# Side-chain requirements of a minibinder against SpoVG

Target, the bacterial septation protein SpoVG: MSGIEITEIKIYPFDTSGVGGKTLAMAEITVNNALLIRGFRVIQTKSGGLFVGFPSVKGKDGKWRDQVAAIDNLAQTTIRDRIIEEYKNYGA

Starting binder, a helical miniprotein of 66 residues: MKFNLENAEYFHNVMLTQLGGEEAKKLTKLYEKLISNGGSPEYYEEFKKFLARVMDEEYDKYRDEE

Modelled complex:
Amino acid sequence: MSGIEITEIKIYPFDTSGVGGKTLAMAEITVNNALLIRGFRVIQTKSGGLFVGFPSVKGKDGKWRDQVAAIDNLAQTTIRDRIIEEYKNYGA
Amino acid sequence: MKFNLENAEYFHNVMLTQLGGEEAKKLTKLYEKLISNGGSPEYYEEFKKFLARVMDEEYDKYRDEE
């Protein structure tokens, strides 16, 4: 069992595909009923699959740098899978 | 025909923490224009197009993970 539990997920749909974008939504998660993290993105790949972008900032050099990262593979998979599941349920 | 103004507000607030400089100023200008006009379809499309462009810049970071 990982030391993190995702206790709430909120999906904010904003489908940009109609204007040529790849972002379908943003999401936020609450961890252990204690920590709110905003700025996750649900993104559609060229193959039509979904993946999750972690919160990032664009530096003055134009590069995007993650501000929140999952350093444990199980945590990364849990966060990704839960957000994608919630996104799909939101559209159902 | 209102689009989802709550989501536009969320995107504006979050993207302001992720962008700086002229991009942040442009985003705020477009958002304020959208809100002052009650979410008209024309202003919503302009706001959405701008967000799509700036968010797709980050997407290149993820394209190798197909």

The site spanned several target strands and their adjoining loops. Binder helix 1 lay against target Y12, F14 and M26 and reached target K58. Helix 3 ran from the target loop around F14 and T16 toward target R41, I43, F51 and W64. All structures and outcomes described here were computed, and none was measured in an assay. Below, residues belong to the binder unless assigned to the target.

## The target's F14 loop and neighbouring strands

In step 1, K48→A in helix 3 improved predicted binding and was carried forward. The lysine had rested against target F14, T16 and V19 and hydrogen-bonded to the backbone of target D15. Alanine kept only the F14 and V19 contacts, suggesting that a long, charged side chain cost more beside these nonpolar groups than its hydrogen bond returned.

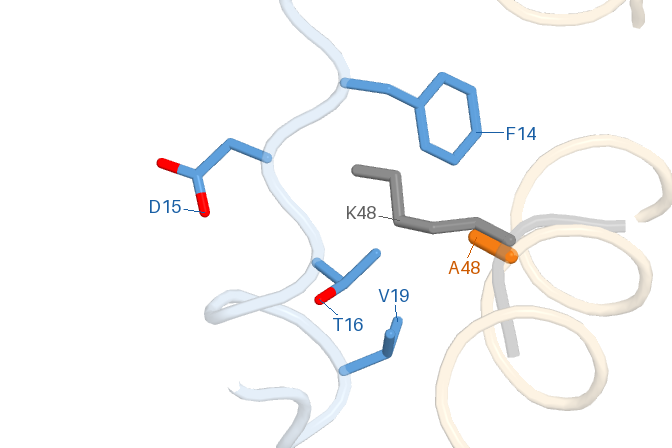
K48→A beside target F14, D15, T16 and V19, with the old side chain gray, the new one orange and target residues blue. Each close-up shows one of several predicted models, with close polar atoms joined by dashes; the text follows the consensus of the predictions, so the two can differ.

Step 2 combined Q18→W, A48→L and Y62→W, for a large predicted loss against the running best. Q18 had lain against target S56 and W64, A48 against target F14 and V19, and Y62 against target I43, F51 and G53. The variant could not be placed reliably. Crowding is plausible, since every side chain grew, but no single substitution can be blamed.

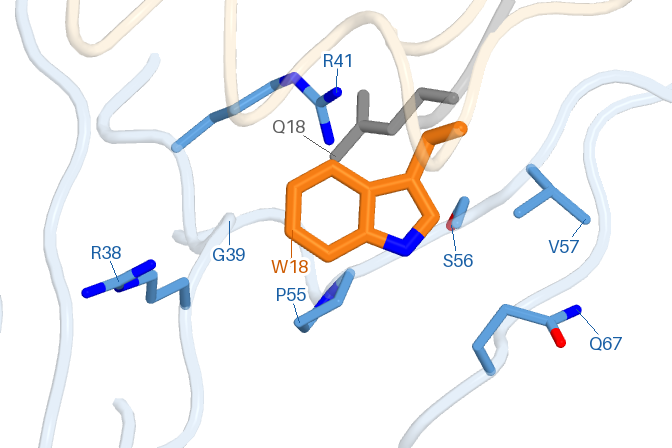
Q18→W, with target R38, R41, S56 and V57.

Y10→H, Q18→F and A52→L, in step 3, were predicted to be severely damaging. Y10 had hydrogen-bonded to target E28, Q18 had paired backbones with target K58, and A52 had touched target T16. The new arrangement was too uncertain to interpret. An aromatic residue at position 18 was common to steps 2 and 3, which made it suspect without isolating it.

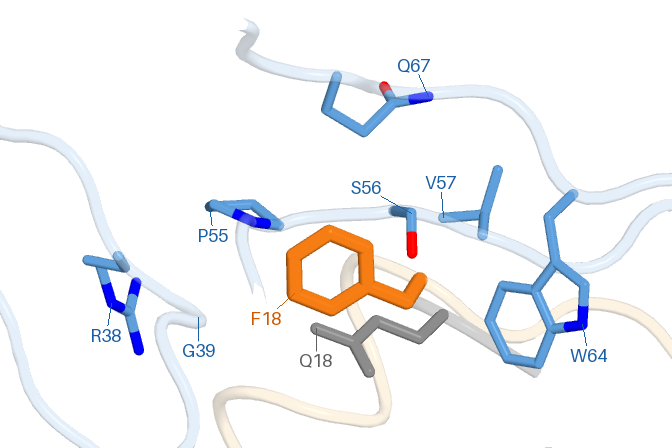
Q18→F, with target P55, S56, V57 and W64.

With A52→D in step 4, predicted binding was reduced. Where alanine had simply touched target T16, aspartate hydrogen-bonded to target T16 and T23 and to the loop backbone. However, the bonds from M55 to target R41 and from D56 to the backbone of target K22 disappeared. The new bonds may not have repaid these losses and the cost of stripping water from a carboxylate.

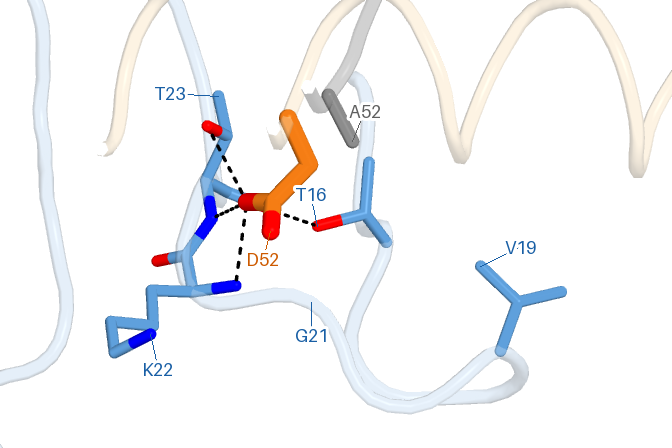
A52→D, with target T16, G21, K22 and T23.

Step 5, Y10→S, underperformed in silico. Serine still touched target Y12 but lacked the tyrosine's packing against target M26 and its hydrogen bond to target E28. The ring probably served both to cover nonpolar surface and to carry a hydroxyl within reach of the acid.

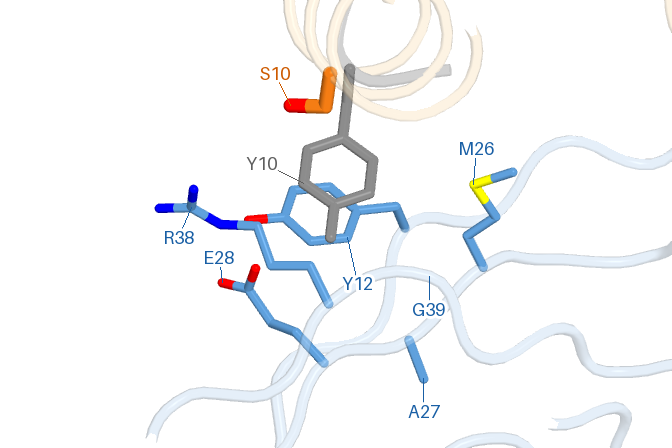
Y10→S, with target Y12, M26 and E28.

N13→S left predicted binding unchanged in step 6 and was not kept. Asparagine had no lasting partner, whereas serine hydrogen-bonded to target R38. Contacts of K61 and Y62 lapsed elsewhere, perhaps offsetting the new bond.

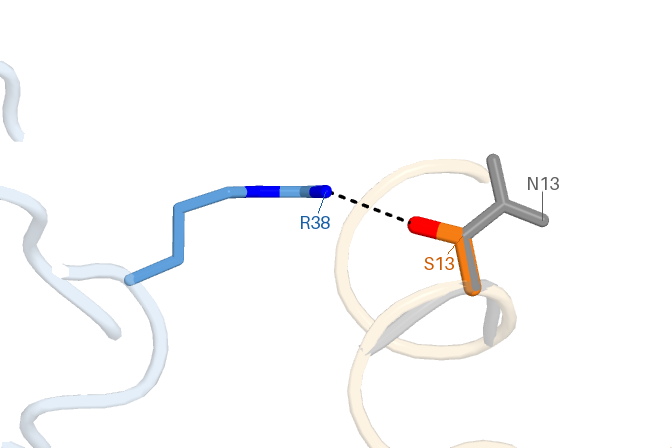
N13→S, with target R38.

## The target's R41–D66 region and Y12–M26 patch

Step 7 introduced Y44→H, E58→Q and K61→A, which were predicted to be tolerated but did not replace the running best. Histidine only grazed target F14, on which tyrosine had rested. Glutamine exchanged a salt bridge to target R41 for a hydrogen bond, and alanine gave up the salt bridge to target D66. Neither ion pair appeared essential, although a new bond from Y62 to target D66 may have compensated.

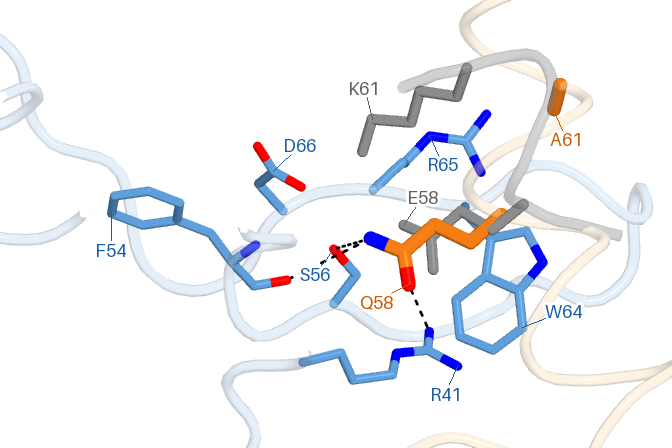
E58→Q and K61→A, with target R41, S56, W64 and D66.

The step 8 variant, carrying N7→Y, V14→M and Y44→I, was expected to be a weaker binder. Y7 traded a hydrogen bond to the backbone of target P13 for one to target Y90, and M14 reached target R38 as well as M26. I44 no longer met target F14. That lost aromatic contact may have mattered, but the effects could not be separated.

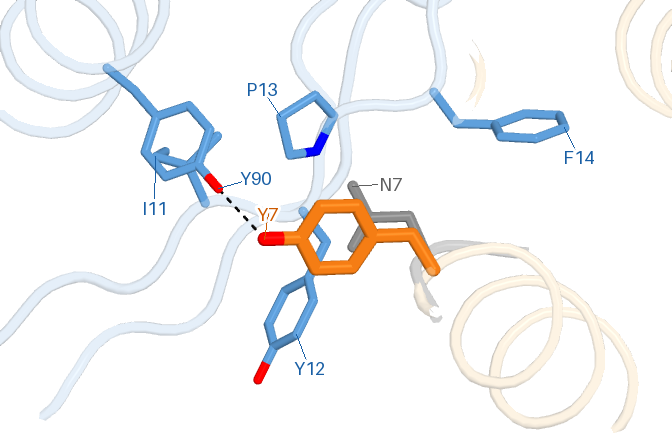
N7→Y, with target Y12, P13 and Y90.

In step 9, K61→D produced neither a predicted gain nor a loss and was set aside. The salt bridge to target D66 vanished and aspartate found no steady partner, while D60 paired with target K22. Tolerance of a charge reversal again suggested that the lysine contributed little.

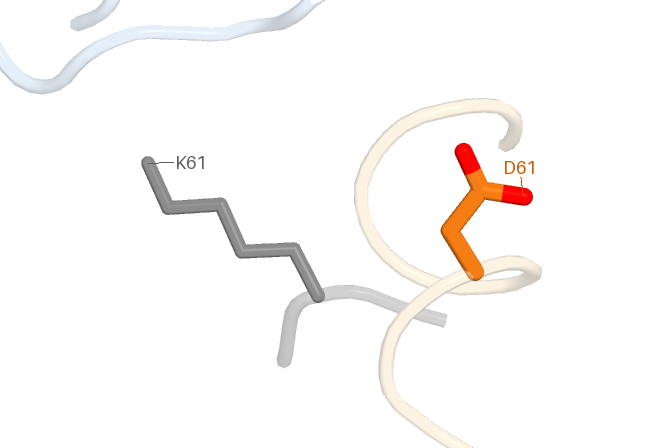
K61→D, with the old binder laid onto the new pose.

F11→V, in step 10, was predicted to be advantageous and entered the running best. Phenylalanine had contacted target Y12, F14, A25 and M26, of which valine retained F14 and M26. Q18 also gained a hydrogen bond to the backbone of target S56. The smaller hydrophobic residue may have let helix 1 settle more comfortably.

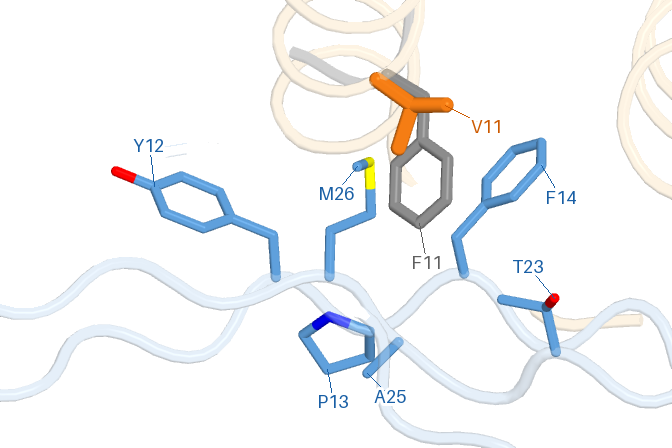
F11→V, with target Y12, F14, A25 and M26.

Step 11 tested T17→G, with no appreciable change in predicted binding, and threonine stayed. Both residues merely brushed target V57, consistent with a peripheral position.

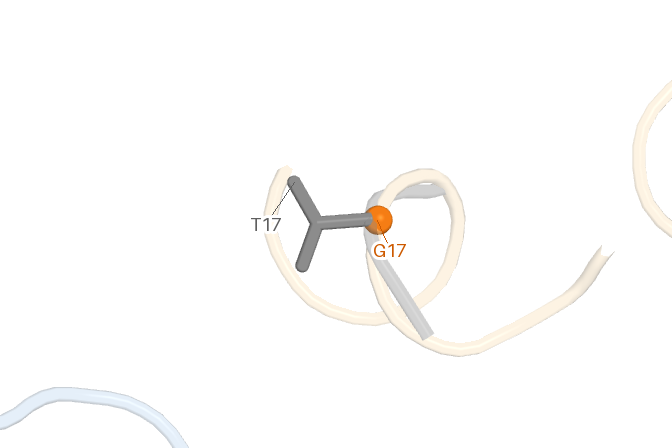
T17→G, with no target residue near enough to be drawn.

Together, V14→A, E57→G and D60→E gave a predicted loss in step 12. Alanine still touched target M26, glycine abolished the salt bridge to target K58, and position 60 remained without a stable contact. The lost charge pair, reduced nonpolar cover or glycine's tendency to loosen a helix could each have contributed.

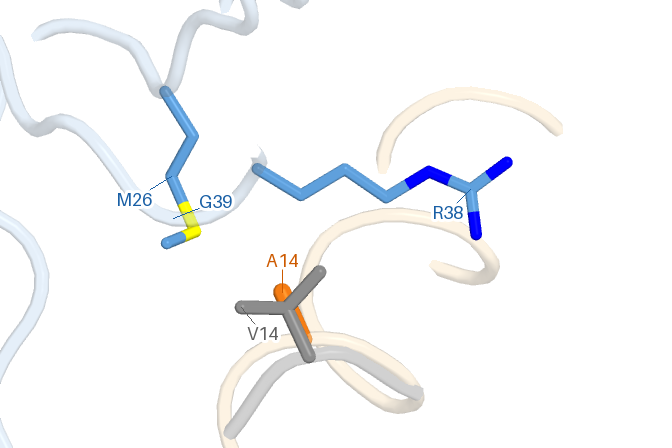
V14→A, with target M26, R38 and G39.

In step 13, N7→A, E45→I and K61→N outperformed the running best in silico and were all retained. Alanine stayed against target Y12 and P13 without asparagine's hydrogen bond to the backbone. Position 45 still only skimmed target V19, and position 61 lost what had become a faint contact with target W64. Y10 gained a bond to the backbone of target G39, but the contacts did not clearly explain the result.

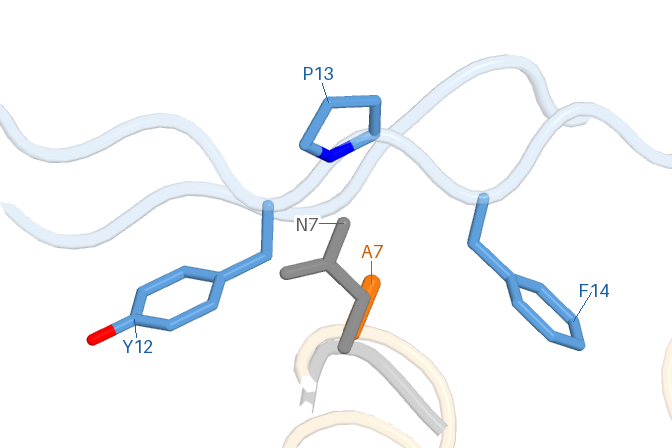
N7→A, with target Y12, P13 and F14.

## The target strands around S56, R41 and F51

Step 14 brought together V14→L, Q18→N and Y62→M, and predicted binding was reduced. Leucine added target G39 to the existing contact with target M26, and methionine settled on target F51, which tyrosine by then scarcely reached. Asparagine preserved glutamine's hydrogen bonds but lost its packing against target S56. Shorter reach at position 18 was one possible cause, untested alone.

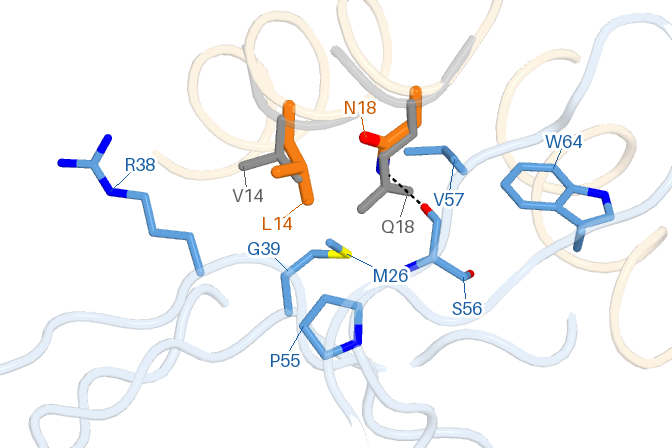
Q18→N and V14→L, with target M26, G39, S56 and V57.

M55→L, E58→A and E66→Q yielded a predicted gain in step 15 and were carried forward. Leucine kept methionine's packing against target T23 and R41, but not its contact with target F14 or its backbone bond to target R41. Alanine remained on target W64, giving up the salt bridge to target R41 and the hydrogen bond to target S56. It also removed a negative charge near target D66, and relief of that repulsion may have helped. Position 66 had no steady contact before or after.

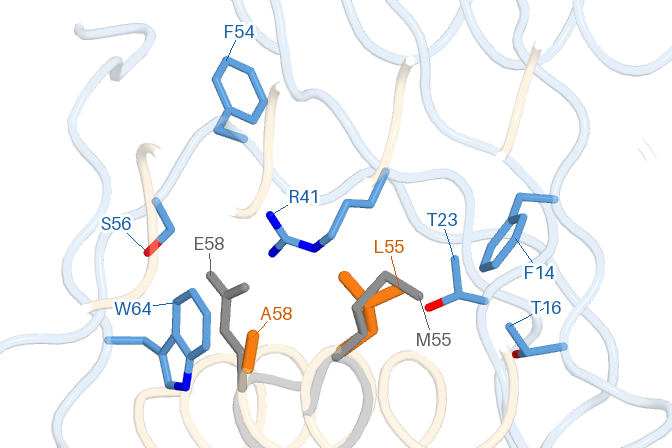
E58→A and M55→L, with target T23, R41, S56 and W64.

In step 16, A7→K, Y44→I and Y59→S sharply reduced predicted binding. Lysine touched target P13 as well as Y12, while isoleucine again lost target F14. Serine hydrogen-bonded to target R41 and still met target I43, but surrendered the tyrosine's contacts with target K22 and F51. Loss of aromatic packing was a likely cause, though its share at each position was unresolved.

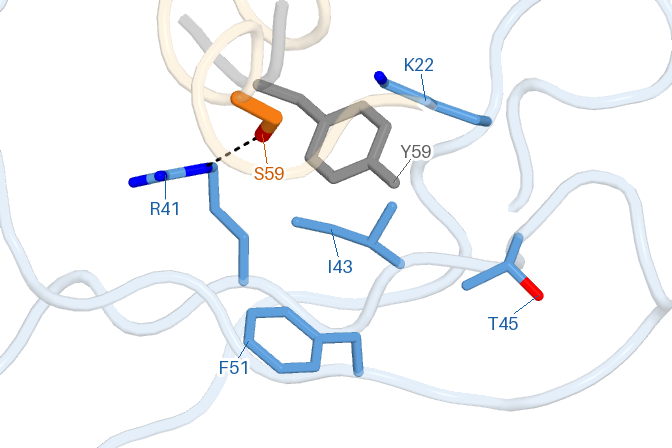
Y59→S, with target K22, R41, I43 and F51.

## The interface as a whole

The best design overall came from step 15 and was expected to be a far stronger binder than the starting one. It carried N7→A, F11→V, E45→I, K48→A, M55→L, E58→A, K61→N and E66→Q.

Final sequence: MKFNLEAAEYVHNVMLTQLGGEEAKKLTKLYEKLISNGGSPEYYIEFAKFLARVLDEAYDNYRDEQ

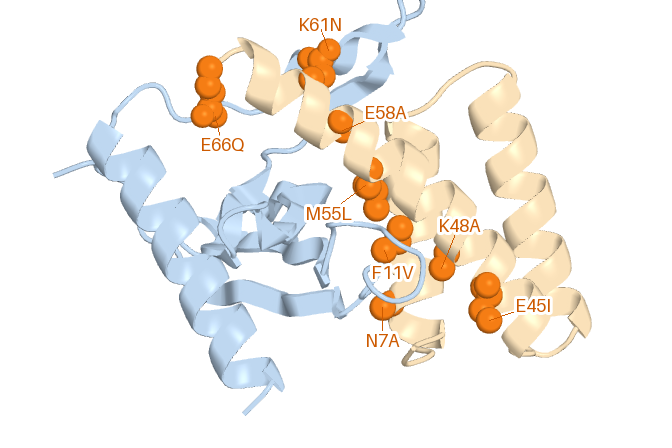
The final complex, with the target pale blue, the binder pale orange and side chains that differ from the start as orange spheres.

The predictions favoured tyrosine at position 10, spanning target Y12, M26 and E28. On the weaker evidence of combined substitutions, they also favoured aromatic residues at 44, against target F14, and at 59, against target K22, I43 and F51, together with valine at 14 and glutamine at 18. F47 and L51 completed the nonpolar cover of target F14, and E23 and E57 paired with target K58, although none of these was varied alone.

Modest nonpolar side chains were preferred elsewhere: valine at 11, alanine at 48 and, within combinations, alanine at 7 and 58 and leucine at 55. Salt bridges from 58 and 61 appeared dispensable. The predictions argued against aspartate at 52 and serine at 10 and, less certainly, against aromatic bulk at 18 or removal of the rings at 44 and 59. Additional hydrogen bonds did not by themselves ensure better predicted binding.